Side-chain changes in a minibinder against a bacterial polyketide cyclase

The target is a bacterial polyketide cyclase, with the sequence: MKNLSTEIVIAASPEKIWEVLLNFAEYPEWNPFIKIEGKPVVGTHLKNTMMLEGRSPQIFKPELLVVDAPNELRWLGKLFVSGLFDGEHYFLLEPIDEQHTRLVHGENFRGILVGILMKMIGENTRNSFERMNVALKRRVEEGQ

The starting minibinder has the sequence: MTEFERRFYEKARKLSKSELRRFLRLFELGKKDPDDLLVFPFGGDPENADDDEVEGDVPDSPEFNAALEILRELIAQ

Backbone model:
């Protein structure tokens, strides 16, 4: 299993960040790389559309594992069948003080393709997570 | 046959022809631009993908190439 983890400090409460994070309908206004459709209900599948620069949009349908407001959003994606390339994507909101929250944004990878795929795209995946973190920070802080 | 090839074959041979064709399409797109690979695990629409884009460096990966060949063989059966 491999882990990719990023973090950023956002000048807002976890509840305020959660409101933006779970407002999937507004993602096109701020999120540079993912559009999300679906209900935030554990055990259901989202429809996520990945928009990479210069590429056709790509669709995946992860299963929601955790929706624990305002602390944790987590989903699991599989490449066709379990054990090829499984990605457990998470957002953790950890309060620092009354006005600051640490977002931990990461993914746990499992499967026989993890080694080769993470060599090919691991850095760009991290960069994409960091771009989303900055965009979320801006959206939350400017909407206060 | 390497350990990787055997394990990949055992997973891939369980897929339908339709799934195998989408898998091959995903890998062919990822060969042109590796960034496409992580966004495809859940079923894009490869028939609508624009595949005339871009020269890029494809990483030299014997395992990636072996996976491509296995998919082609399974589809041809």
């Amino acid at each position: 299993m491999k882990n990719l983890s990023t973090e950023i400090v956002i000048a807002a409460s976890p509840e305020k960040i959660w409101e933006v994070l779970l407002n999937f309908a507004e993602y096109p206004e701020w999120n540079p790389f993912i559009k999300i459709e679906g209900k935030p209900v554990v055990g259901t599948h989202l429809k996520n559309t990945m928009m990479l620069e210069g590429r056709s949009p790509q669709i995946f349908k992860p299963e929601l594992l955790v929706v624990d407001a305002p602390n944790e959003l987590r989903w699991l994606g599989k490449l066709f069948v379990s054990g090829l390339f499984d990605g457990e994507h998470y957002f953790l909101l950890e309060p620092i003080d009354e006005q600051h929250t640490r977002l931990v944004h990461g993914e746990n990878f499992r499967g026989i393709l993890v080694g080769i795929l993470m060599k090919m795209i691991g850095e760009n995946t991290r960069n994409s997570f960091e771009r989303m973190n900055v965009a979320l920070k801006r959206r939350v802080e400017e909407g206060q | 046959m390497t350990e990787f090839e055997r394990r990949f074959y055992e997973k891939a041979r369980k897929l339908s022809k339709s799934e195998l064709r989408r898998f091959l399409r995903l890998f062919e797109l990822g060969k042109k631009d590796p960034d496409d690979l992580l966004v495809f695990p859940f079923g894009g629409d490869p028939e609508n993908a624009d595949d005339d884009e871009v020269e890029g460096d494809v990483p030299d990966s014997p395992e990636f190439n072996a996976a491509l060949e296995i998919l082609r063989e399974l589809i041809a059966q």

All structures and effects on binding described here are computed estimates, and none has been tested by experiment.

Step 1 makes F8S+G44M in the binder. The modeled complex suggests that this pair greatly loosens binding relative to the starting design, which serves as the reference, the best design so far. In the first helix, F8 lies against the target's L84, I112 and L113, while G44, in a loop, only grazes target Q58 and I59. The variant cannot be placed reliably on the target. A small polar serine would probably leave that hydrophobic patch poorly covered, although the methionine may share the blame.

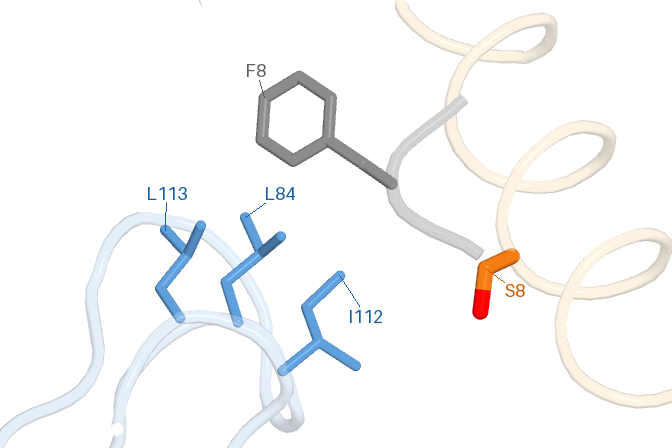
F8S overlaid on the earlier pose, with the old side chain gray, the new one orange and target L84, I112 and L113 blue. These views use one predicted model apiece and draw its polar contacts as dashes; the description keeps to bonds found in a majority of the models.

In step 2, F40N+G43Y is predicted to perform worse than the reference. F40, in the binder's third helix, rests on target Q58, and G43, in the following loop, brushes target I59. The variant's placement is too uncertain to reveal new contacts. Lost hydrophobic surface at 40 or added bulk at 43 could each be responsible.

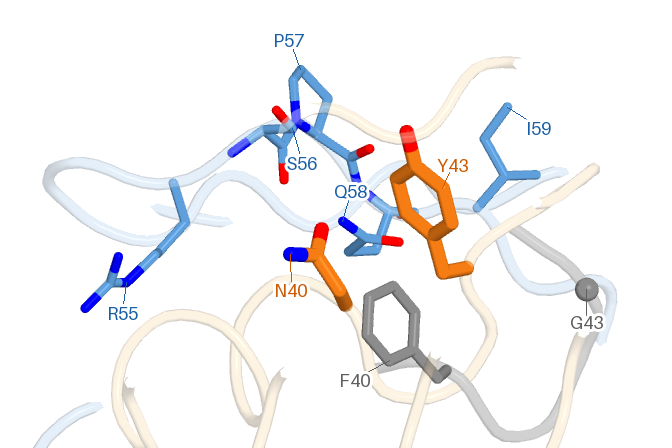
F40N+G43Y overlaid on the earlier pose, beside target residues R55 through I59.

Step 3 is L15W, and its modeled hold on the target is far looser than that of the reference. L15 sits in the loop between the binder's first two helices, against target F80 and V81. No dependable pose emerges with tryptophan. Both side chains are hydrophobic, so the likely problem is that the large, rigid ring does not fit where leucine does.

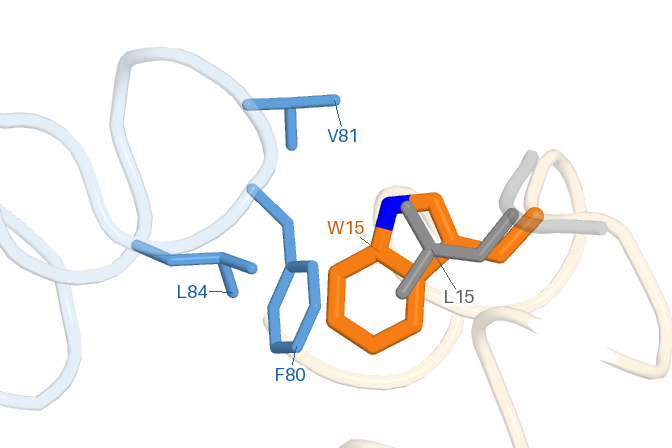
L15W overlaid on the earlier pose, with target F80, V81 and L84.

In step 4, the model suggests that F40L tightens binding, and this variant becomes the reference. Where phenylalanine leaned on the target's polar Q58, leucine meets its hydrophobic L79 and F85, and binder F27 also gains a contact with target L117. The smaller, branched side chain seems to reach a better-matched surface, where it can shield nonpolar groups from water.

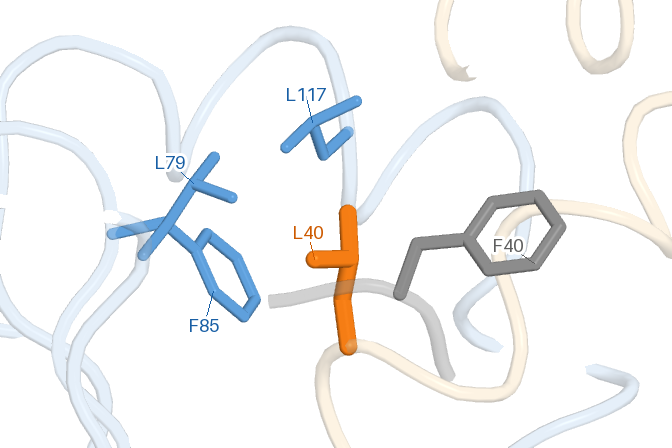
F40L with target L79, F85 and L117, the old binder superimposed on the new pose.

Step 5, V39P, is computed to perform on par with the reference, so valine stays. In the third helix, V39 touches target M50 and Q58, and proline keeps both while adding F60. Elsewhere, binder P46 gains target Q58 and binder L40 loses target L79. A compact nonpolar residue appears sufficient here, and the small gains and losses may cancel.

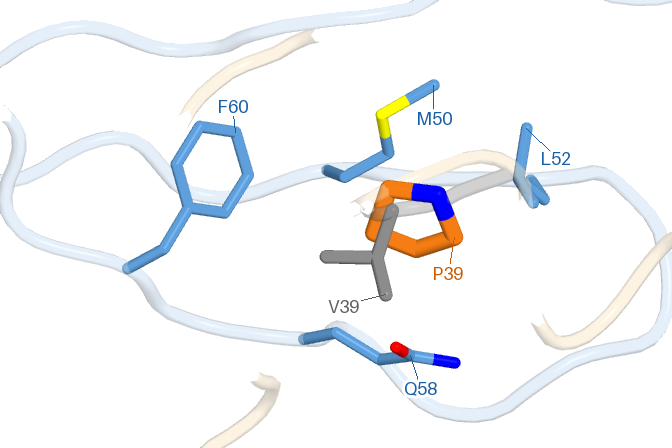
V39P with target M50, L52, Q58 and F60.

With P46K in step 6, the predicted hold on the target is looser than that of the reference. Neither residue at this loop position makes a lasting target contact. Binder L40 loses target L79, but that also happens without penalty in step 5, so the contacts do not explain the result. Proline restricts the backbone, and one possibility is that it helps the loop keep its shape.

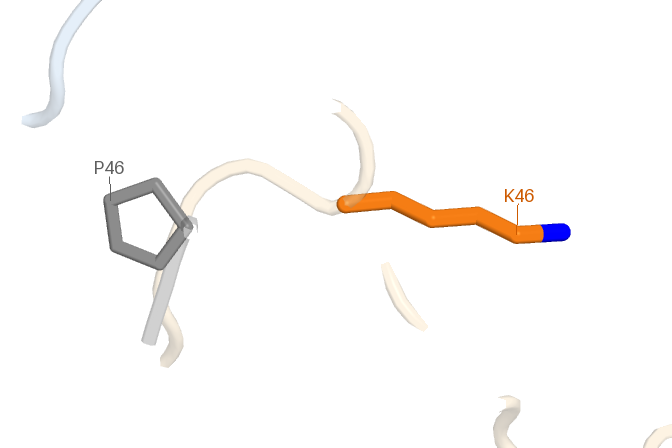
P46K, the old binder superimposed on the new pose, with no target residue near enough to draw.

In step 7, the modeled complex indicates that D33A+P34E loosens binding sharply relative to the reference. Alanine removes the salt bridge from the binder's loop residue D33 to target R55. At the start of the third helix, glutamate only skims target M120, which the proline lay against. The binder shifts, gaining contacts with target K78, F80 and F85 while losing others with L79, V81 and L117. The missing charge pair and the new charge beside a methionine are both plausible causes.

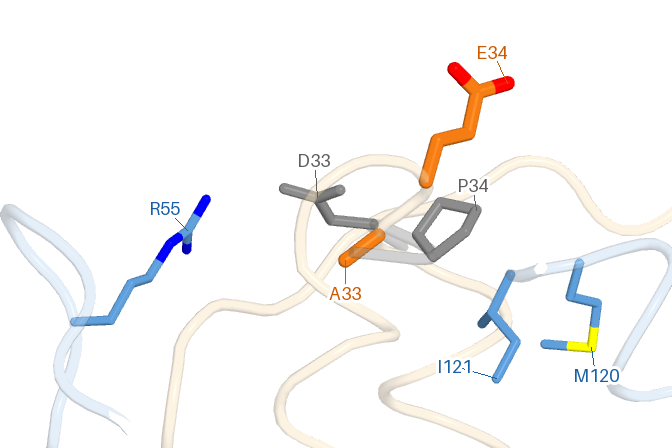
D33A+P34E with target R55, M120 and I121.

Step 8, F23L, is predicted to perform far worse than the reference. From the second helix, F23 spans target L79, F80, L84 and L113, whereas leucine reaches only F80. The pose moves, and although binder K11 picks up target I112, binder F27, P34 and L38 lose their respective contacts with target L117, M120 and I121. The same exchange that helps at position 40 hurts here, probably because this broad hydrophobic site needs the whole ring.

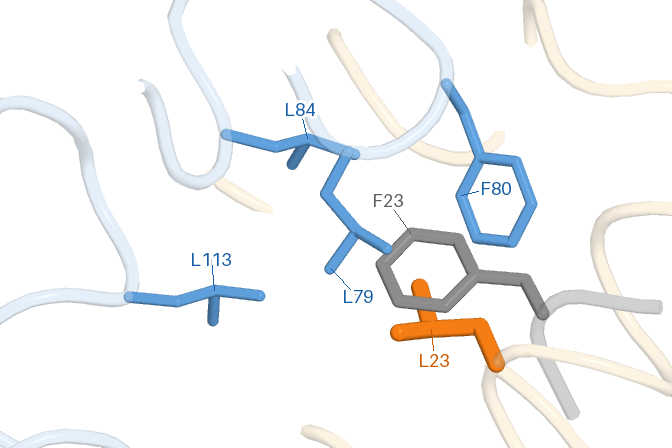
F23L with target L79, F80, L84 and L113.

Step 9 introduces G43W, whose computed hold on the target is looser than that of the reference. The loop glycine has no stable contact in the reference, while tryptophan lies against target G77, K78 and G87 and forms a backbone hydrogen bond with G87. However, the binder shifts and its P41 leaves target F109. New contacts need not be a net gain: making room for the ring may disturb a better fit nearby.

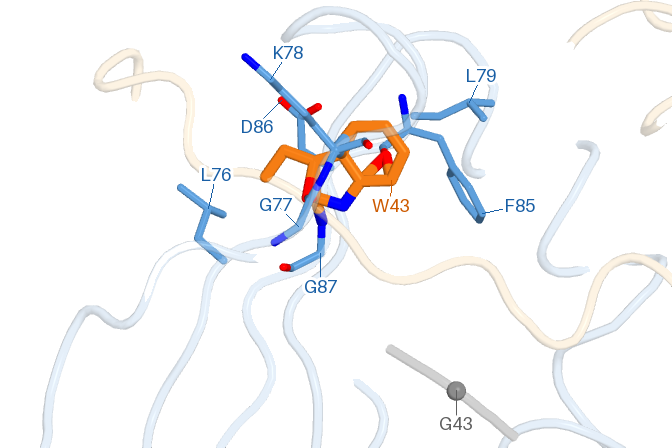
G43W with target residues including G77, K78, F85 and G87, the old binder superimposed on the new pose.

In step 10, the model suggests that F4R+E63Y greatly loosens binding versus the reference. F4, in the binder's first helix, covers target L113 and I116, and E63, in its fourth, also touches I116. The variant has no trustworthy placement from which to read contacts. A charged arginine on this nonpolar surface is a reasonable suspect, but its effect cannot be separated from that of the tyrosine.

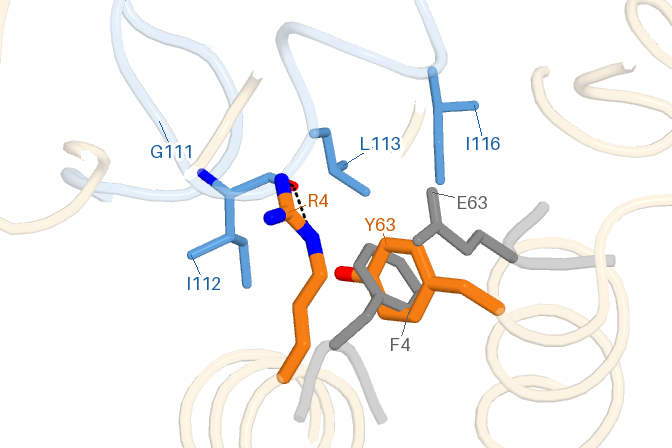
F4R+E63Y with target G111, I112, L113 and I116.

Step 11, L38I, is expected to perform about as well as the reference and is not kept. Both isomers reach from the third helix to target I121, N124 and T125, and isoleucine adds M50. Binder D45 and P46 gain contacts with target L79 and Q58, while binder L37 loses target M120. The site apparently accepts either branching pattern in a side chain of this size.

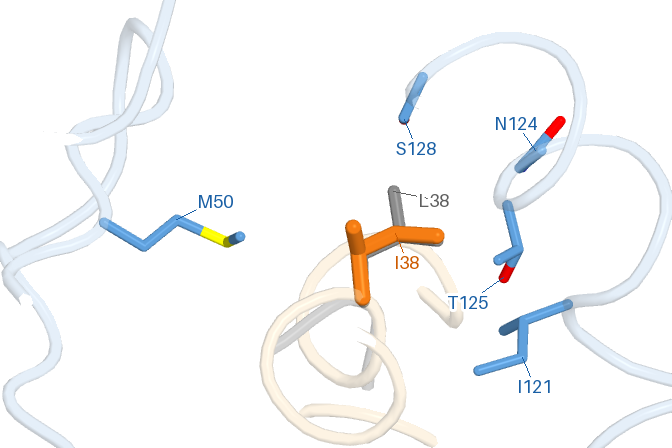
L38I with target M50, I121, N124, T125 and S128.

With D36Y in step 12, the predicted hold on the target is far firmer, and the variant becomes the reference. In the third helix, D36 forms a salt bridge with target R55. Tyrosine gives up that charge pair but still lies against R55 and adds a backbone hydrogen bond to target Q58. Binder D35 now also rests on R55, while binder P34 loses target M120. An aromatic ring offers arginine a broad surface, and with the binder's D33 and D35 nearby, another negative charge may be worth less than that packing.

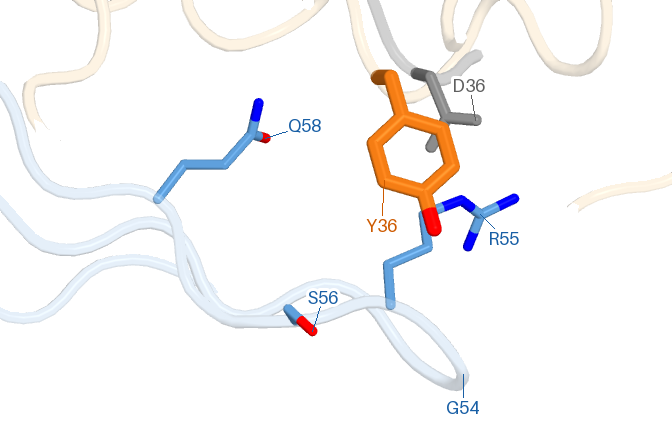
D36Y with target G54, R55, S56 and Q58.

In step 13, the modeled complex suggests that F64I leaves binding essentially unchanged, so the reference stands. F64, in the fourth helix, touches target I116, L117 and M120, and isoleucine retains I116 and M120. Unlike position 23, this position seems adequately served by a smaller hydrophobic side chain.

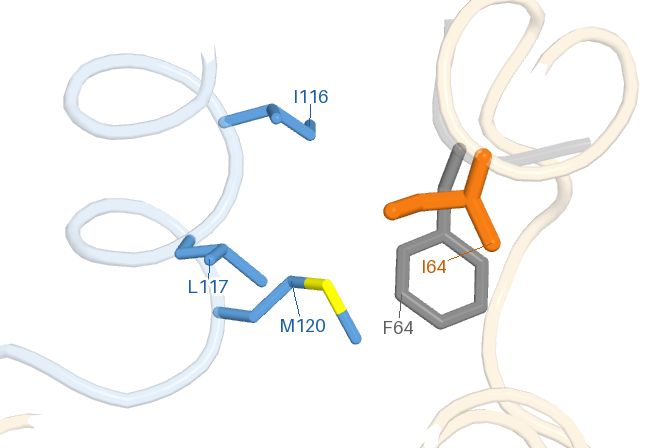
F64I with target I116, L117 and M120.

Step 14, D50S+D60V, is predicted to perform better than the reference and replaces it. Both positions lie in binder loops. D50 only skims target S56, P57 and Q58, and serine keeps just a light touch on S56. D60 has no persistent contact, whereas valine settles against target M120. Binder F27 loses target L113. The new nonpolar contact is an attractive explanation, but neither mutation is tested alone, so the credit belongs to the pair.

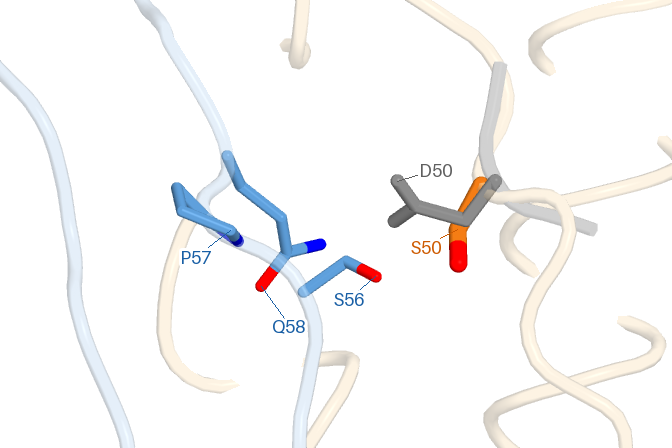
D50S with target S56, P57 and Q58.

Step 15 is D33H, whose modeled hold is neither firmer nor looser than that of the reference, and aspartate stays. Histidine replaces the salt bridge to target R55 with a hydrogen bond and packing against the same residue. Binder D35 stops packing against R55, and binder L38 loses target L52. A negative charge at 33 thus appears dispensable when the replacement still engages the arginine.

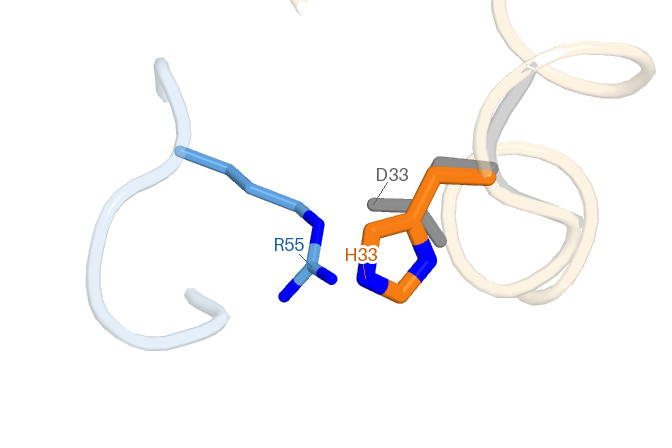
D33H with target R55.

In step 16, the model suggests that E63H makes no appreciable difference to binding versus the reference, and it is not kept. Both side chains reach from the fourth helix to target I116. Binder F27 gains target L79, while binder F23 and E47 lose their packing against target L113 and I59, respectively. The contact with I116 probably depends little on charge.

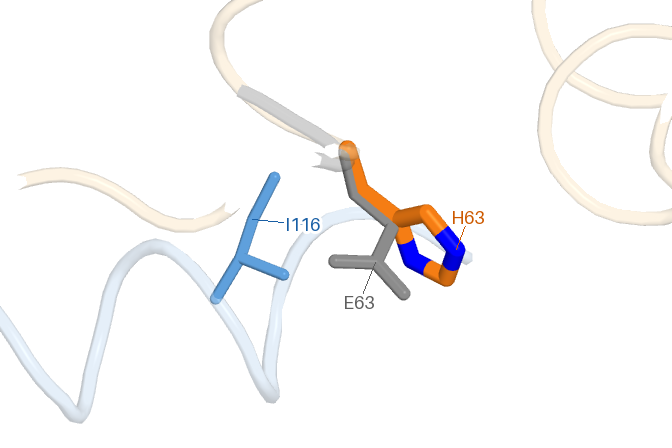
E63H with target I116.

The best design overall carries D36Y+F40L+D50S+D60V and is predicted to bind far better than the start, with a confidently modeled interface. Its sequence is: MTEFERRFYEKARKLSKSELRRFLRLFELGKKDPDYLLVLPFGGDPENASDDEVEGDVPVSPEFNAALEILRELIAQ

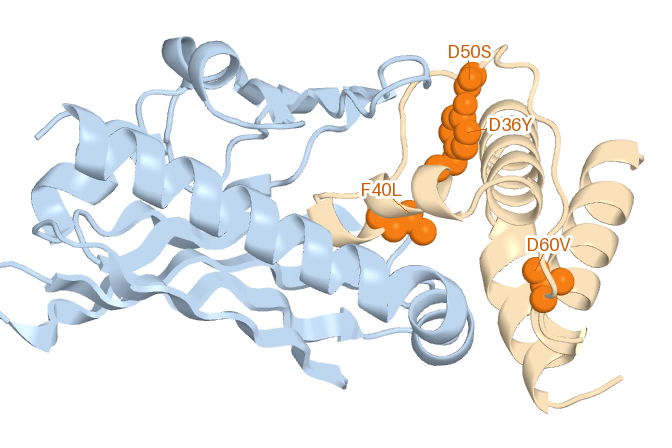
The whole final complex, with the target pale blue, the binder pale orange and side chains that differ from the start as orange spheres.

The predictions favor a binder that covers the target's hydrophobic surface around L79, F80, V81, L84, I112 and L113 with closely fitted nonpolar side chains. The clearest cases are phenylalanine at binder position 23, where leucine appears too small, and leucine at 15, where tryptophan appears too large. Binder F4 and F8 are also worth keeping, though the evidence against polar replacements comes only from paired mutations.

Along the binder's third helix, they favor leucine at 40 against target L79 and F85, and tyrosine at 36 against target R55, supported by a nearby aspartate or histidine at 33. Binder P41 and F42 make extensive contacts in the final model but are never varied. Serine at 50 and valine at 60 are favored together, with the valine on target M120. Binder positions 38, 39 and 64 tolerate the nonpolar alternatives tried, and 63 accepts histidine.

The predictions argue against a bulky ring at binder position 43, lysine in place of the loop proline at 46, and the D33A+P34E pair. Every variant seen to shift the pose fares worse in the models, even when it gains contacts, so the favored mutations are those that improve the local fit while leaving the binder seated where it is.